User: A phenylalanine on one strand, with a tryptophan and acidic residues nearby, marks this site on the IrrE N-terminal-like domain-containing protein from Weissella.

The target, possibly one domain of the protein: MIPNNLEEVEALLDMKIYQAGIQLFEDEWESDDPDVAFRTNDDEYLIIMNTNFKTPYTRVHRKAHEFSHTLYSDIQHGEAYHFSPYLRNKDEVVANHGGIKILTEIIYHEMPLEERDWMKFMDVMNLPIEYESIVQECVRTA

The starting nanobody: EVQLVESGGGVVQPGGSLRLSCVASRISVSTHIMAWYRQTPGNQRDWLATIFKGELTIYADSVKGRFTVSRDNAKNTVYLQMNSLRPEDTALYYCRDITLDYWGQGTLVTVSS

How does it sit?

Reply: Its CDR2 lies across target F25, W29, F38, L46 and I48. Numbering is sequential along each chain, not by an antibody scheme. Every structure and binding outcome here comes from computation, not experiment. Each mutant is compared with the incumbent, the best design so far.

User: What does E55D/L56P do? Both binder residues hydrogen-bond to target D27 through the backbone, and L56 also rests on F25, D27 and I48.

Reply: Predicted binding is reduced, and the model finds no reliable placement. Proline lacks a backbone NH and cannot reach as far as leucine, a plausible cause, though E55D may contribute.

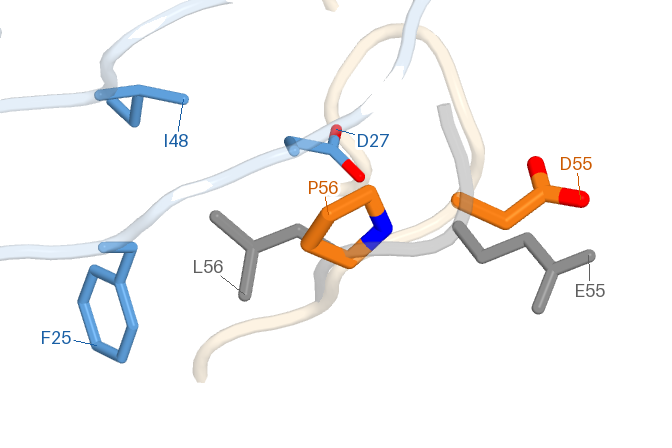
E55D/L56P overlaid on the earlier pose by target F25, D27 and I48, with old side chains gray, new ones orange and target residues blue. Each close-up shows one of several predicted models, with close polar atoms joined by dashes; only those that persist from model to model count as bonds in the text.

User: And K53P/E55R? Binder K53 lies against target W29 and forms a salt bridge with D33, while E55 has its backbone bond to D27.

Reply: Predicted affinity rises, and this becomes the incumbent. P53 keeps the W29 contact without the salt bridge, and R55 keeps the backbone bond. Binder Y37 gains a hydrogen bond to the target G78 backbone and W47 reaches F38, while L56 and I98 each shed some packing. Proline may stiffen the loop, and arginine should suit the acidic surroundings, but their effects are not separated.

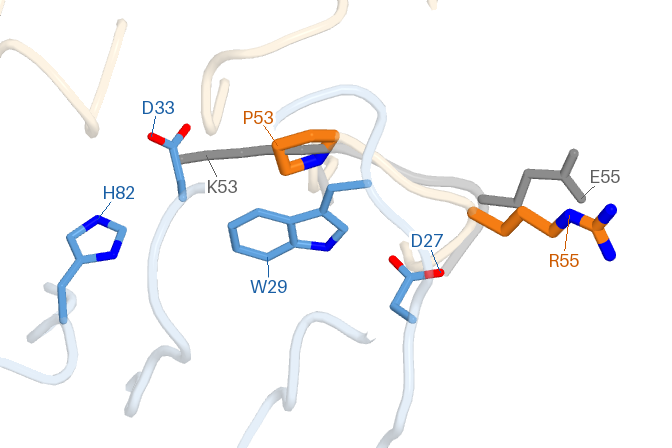
K53P/E55R with target D27, W29, D33 and H82.

User: What about S28T/L100N, where neither binder residue has a lasting target contact?

Reply: Predicted binding is essentially unchanged, so the incumbent stays. The replacements do not engage the target either, which probably explains it.

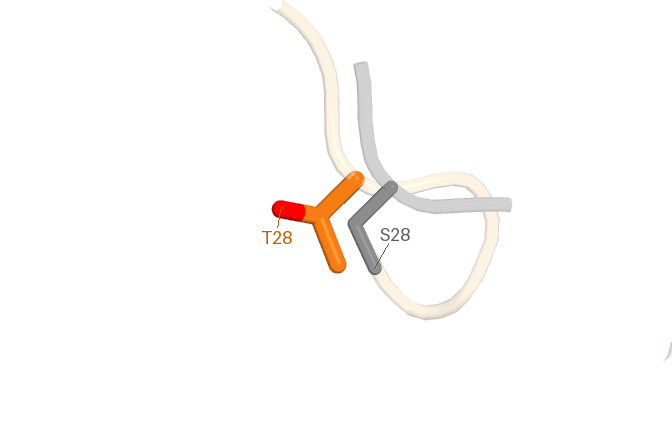
S28T, with no target residue close enough to draw.

User: In CDR1, S30 hydrogen-bonds to target E30, and I33 grazes target V36 and H82. How does S30W/I33M fare?

Reply: It is a better predicted binder, and both mutations carry forward. Binder W30 and T31 lie against target E30, and M33 reaches A80. Binder D61 gains a hydrogen bond to N41, while L56 loses its backbone bond to D27. The new side chains may bury more surface, though neither can be credited alone.

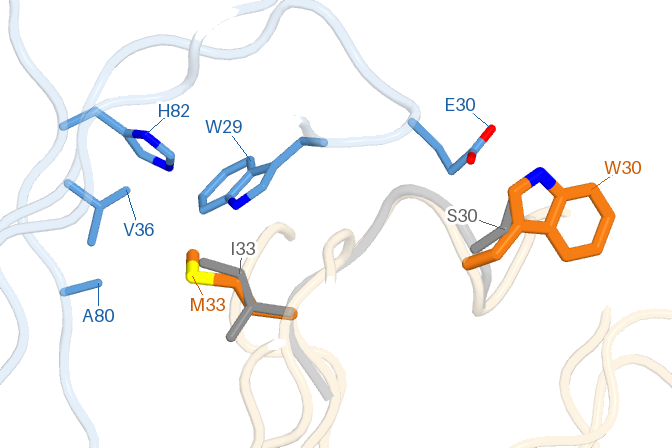
S30W/I33M with target W29, E30, V36, A80 and H82.

User: Binder T50 sits against target F38, and G54 skims D27, E28 and W29. What happens with T50V/G54L?

Reply: Predicted affinity falls sharply, with no dependable pose. Valine is about the size of threonine, so I suspect the leucine, which could crowd the target or strain a turn that needs glycine. Losing the threonine hydroxyl might also matter.

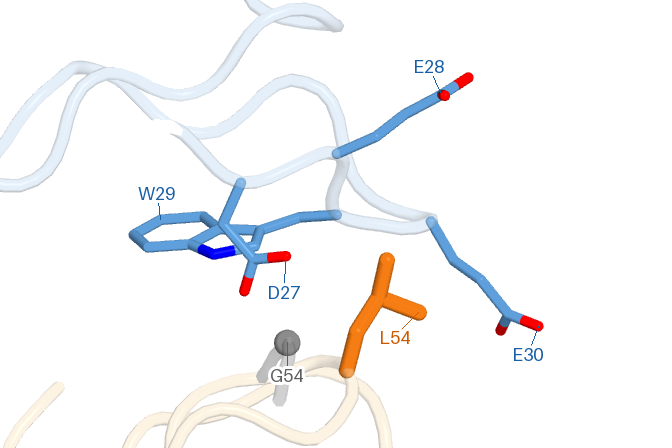
G54L with target D27, E28, W29 and E30.

User: And T31S/R55G? Binder T31 contacts target E30, and R55 now has both a backbone bond and a salt bridge to D27.

Reply: This mutant is expected to be a weaker binder. S31 only brushes target D33, and G55 hardly meets D27. Binder G54 picks up a backbone bond to D27, W30 trades packing on E30 for a hydrogen bond, and F52 leaves W29. The missing salt bridge is a likely cost, though it is not isolated.

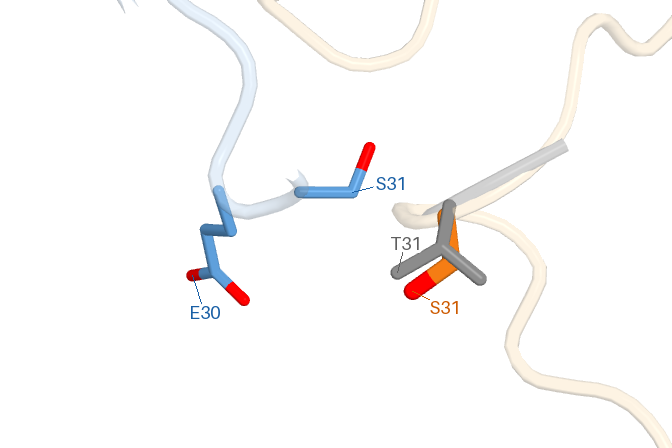
T31S with target E30 and S31.

User: What of G54Y/I98L? The glycine lies lightly along target D27 to W29, and binder I98 touches F38.

Reply: Predicted binding is much weaker, and no trustworthy complex emerges. Isoleucine to leucine is conservative, so a bulky ring at the glycine position is the likelier problem.

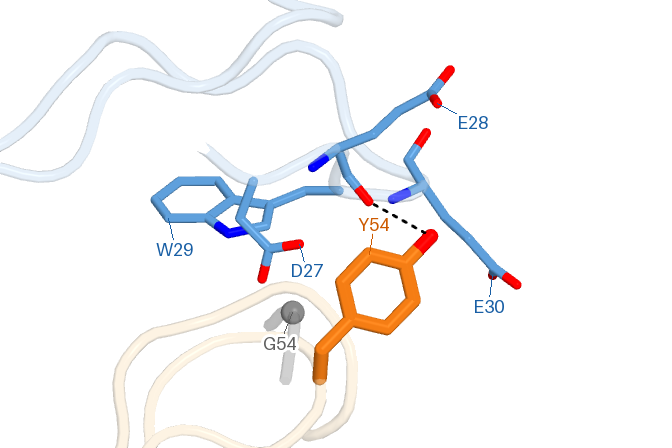
G54Y with target D27, E28, W29 and E30.

User: F52L/G54N changes that glycine along with binder F52, which nestles among target W29, F38 and I48. What is predicted?

Reply: It is a far poorer predicted binder, without a settled pose. Leucine may underfill the aromatic patch, asparagine may not fit the turn, or both.

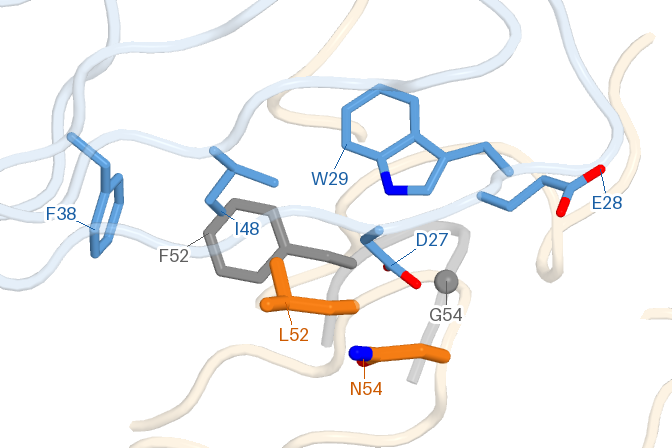
F52L/G54N with target D27, E28, W29, F38 and I48.

User: How about G54A/I98N, replacing the glycine beside target D27 to W29 and the isoleucine against F38?

Reply: Predicted binding is greatly reduced. A54 still skims the same residues, and N98 exchanges the F38 contact for a hydrogen bond to the target G78 backbone. Binder W30 gains a hydrogen bond to E30, but R55 loses its backbone bond to D27 and T31 leaves E30. Even a methyl at 54 may disturb the turn, although N98 could share the blame.

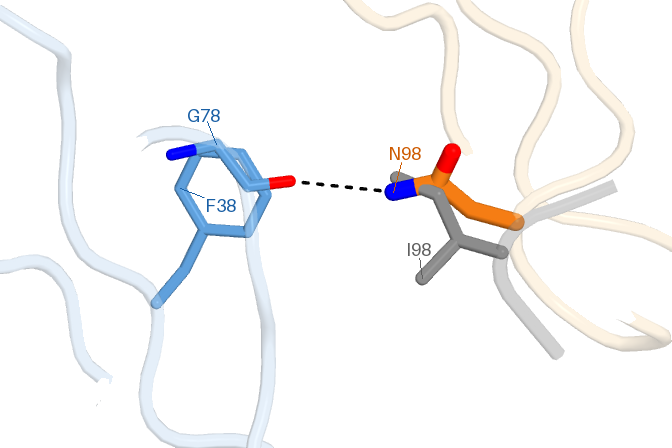
I98N with target F38 and G78.

User: Binder R96 forms a salt bridge with target E79. What does R96L do?

Reply: Predicted affinity falls. L96 makes no persistent contact, binder Y37 loses its bond to G78, and T31 slips off E30. This single mutation suggests that the charge pair helps hold the wider interface in place.

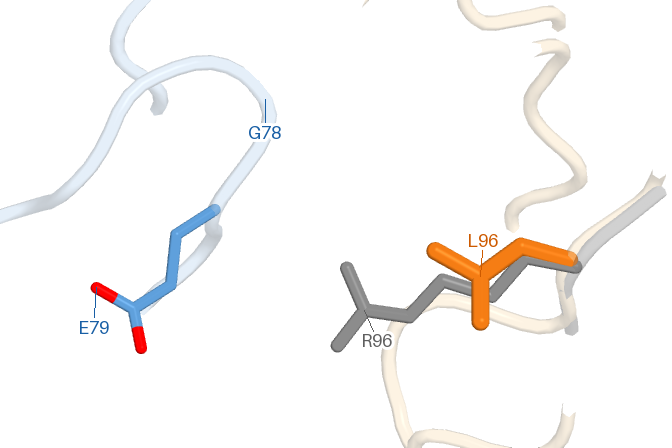
R96L with target G78 and E79.

User: And W30M, where the binder's tryptophan leans on target E30?

Reply: Predicted binding is improved, making this the incumbent. M30 keeps the contact, and binder P53 gains a backbone-to-backbone hydrogen bond with E30, though D61 loses its bond to N41. The slimmer, flexible methionine may let the loops settle closer.

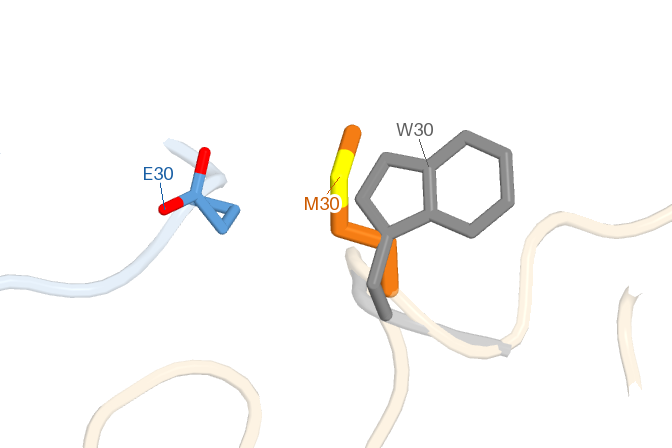
W30M with target E30.

User: What about I58P/I98L? Binder I58 covers target F38 and L46, and I98 also meets F38.

Reply: The mutant is expected to be a stronger binder and takes over as incumbent. P58 adds T40 to those contacts, while L98 only grazes F38 and G78 to A80. Binder W47 reaches H77 and D61 bonds to N41 again, though T31 loses a contact with target S31. A snug proline ring is a plausible reason, but is not tested alone. Since I98L is tolerated here, G54Y looks more responsible for the earlier drop.

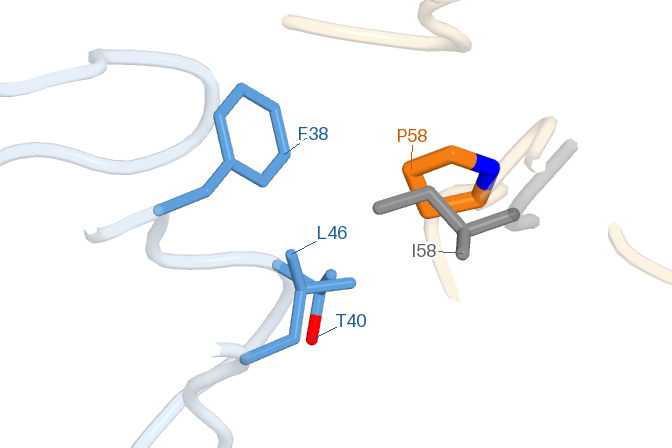
I58P with target F38, T40 and L46.

User: Binder F52 contacts target W29, F38 and I48, while P53 touches W29 and bonds to the E30 backbone. How does F52W/P53L do?

Reply: Predicted binding is far weaker, and the model cannot place the nanobody with confidence. Tryptophan may overfill the patch, and leucine gives up proline's rigidity; either could unseat CDR2.

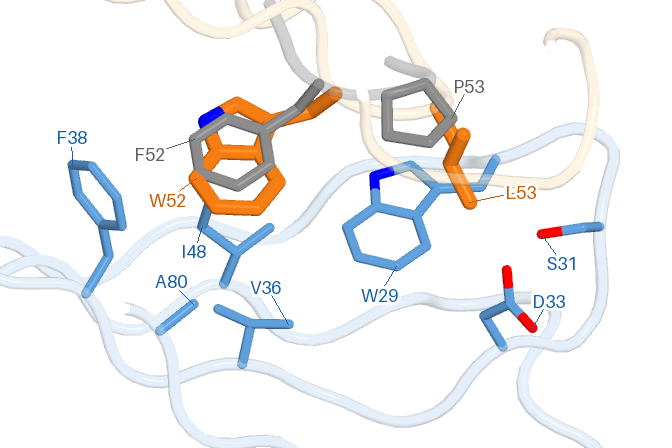
F52W/P53L with target W29, S31, D33, V36, F38, I48 and A80.

User: And T31Y/T50Y, at the binder threonines touching target E30 and F38 respectively?

Reply: Predicted affinity falls steeply, leaving no credible pose. Position 50 sits in the middle of the interface, where a tyrosine probably lacks room, but Y31 could also clash.

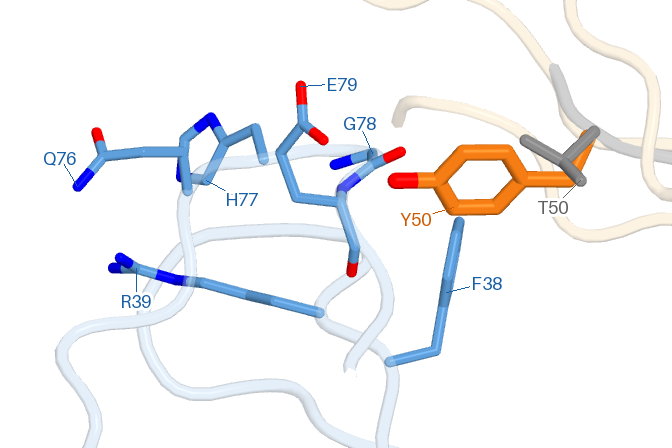
T50Y overlaid on the earlier pose, with target F38, R39, Q76, H77, G78 and E79.

User: What does T31S/L98G give? Binder T31 rests on target E30, and L98 has only glancing contact with F38 and G78 to A80.

Reply: Predicted binding stays about the same, and the incumbent is kept. S31 still meets E30, G98 has no stable contact, and binder M33 loses its contact with W29. The side chain at 98 seems to add little. Tolerance of T31S also points toward R55G as the cause of that earlier loss.

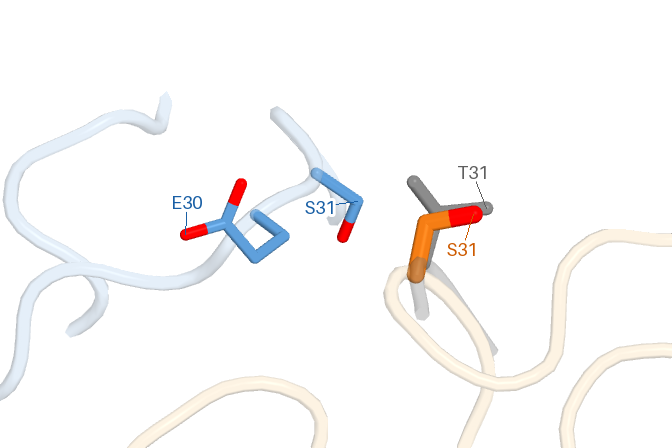
T31S with target E30 and S31.

User: Which design comes out best overall?

Reply: The one carrying W30M on top of the other retained changes, which relative to the start is S30M/I33M/K53P/E55R/I58P/I98L. It is a far better predicted binder than the start, with a confidently modelled interface.

Its sequence: EVQLVESGGGVVQPGGSLRLSCVASRISVMTHMMAWYRQTPGNQRDWLATIFPGRLTPYADSVKGRFTVSRDNAKNTVYLQMNSLRPEDTALYYCRDLTLDYWGQGTLVTVSS

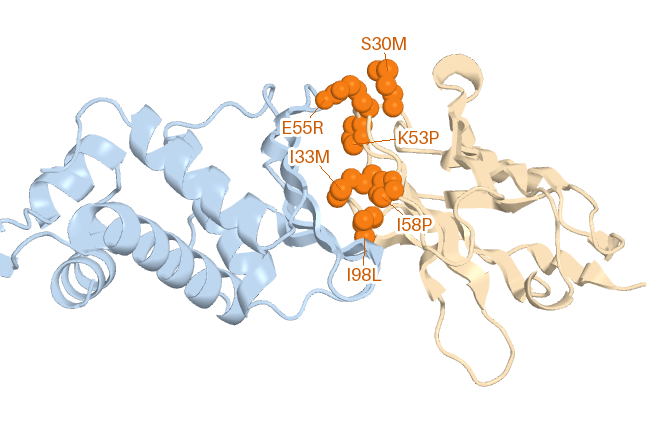
The final complex, with the target pale blue, the binder pale orange and side chains that differ from the start as orange spheres.

User: So what does this target want from a binder?

Reply: The predictions favor a closely fitted, largely nonpolar core. Binder W47, T50, F52 and P58 surround target F38, L56 covers F25 and I48, and M33, F52 and P53 meet W29. That suggests a small side chain at 50, phenylalanine at 52, leucine at 56 and compact prolines at 53 and 58.

Around the core, they favor arginines at binder 55 and 96, paired with target D27 and E79, and methionine over tryptophan at 30, beside target E30. Binder Y37 and D61 add hydrogen bonds to target G78 and N41. Binder positions 28, 98 and 100 appear more forgiving, and 31 accepts serine.

Above all, they favor keeping G54: every mutant replacing it has much weaker predicted binding, although each carries another mutation too. With the same caveat, avoid resizing F52, replacing T50 or putting proline at 56. Removing the arginine at 96 is enough by itself to reduce predicted binding.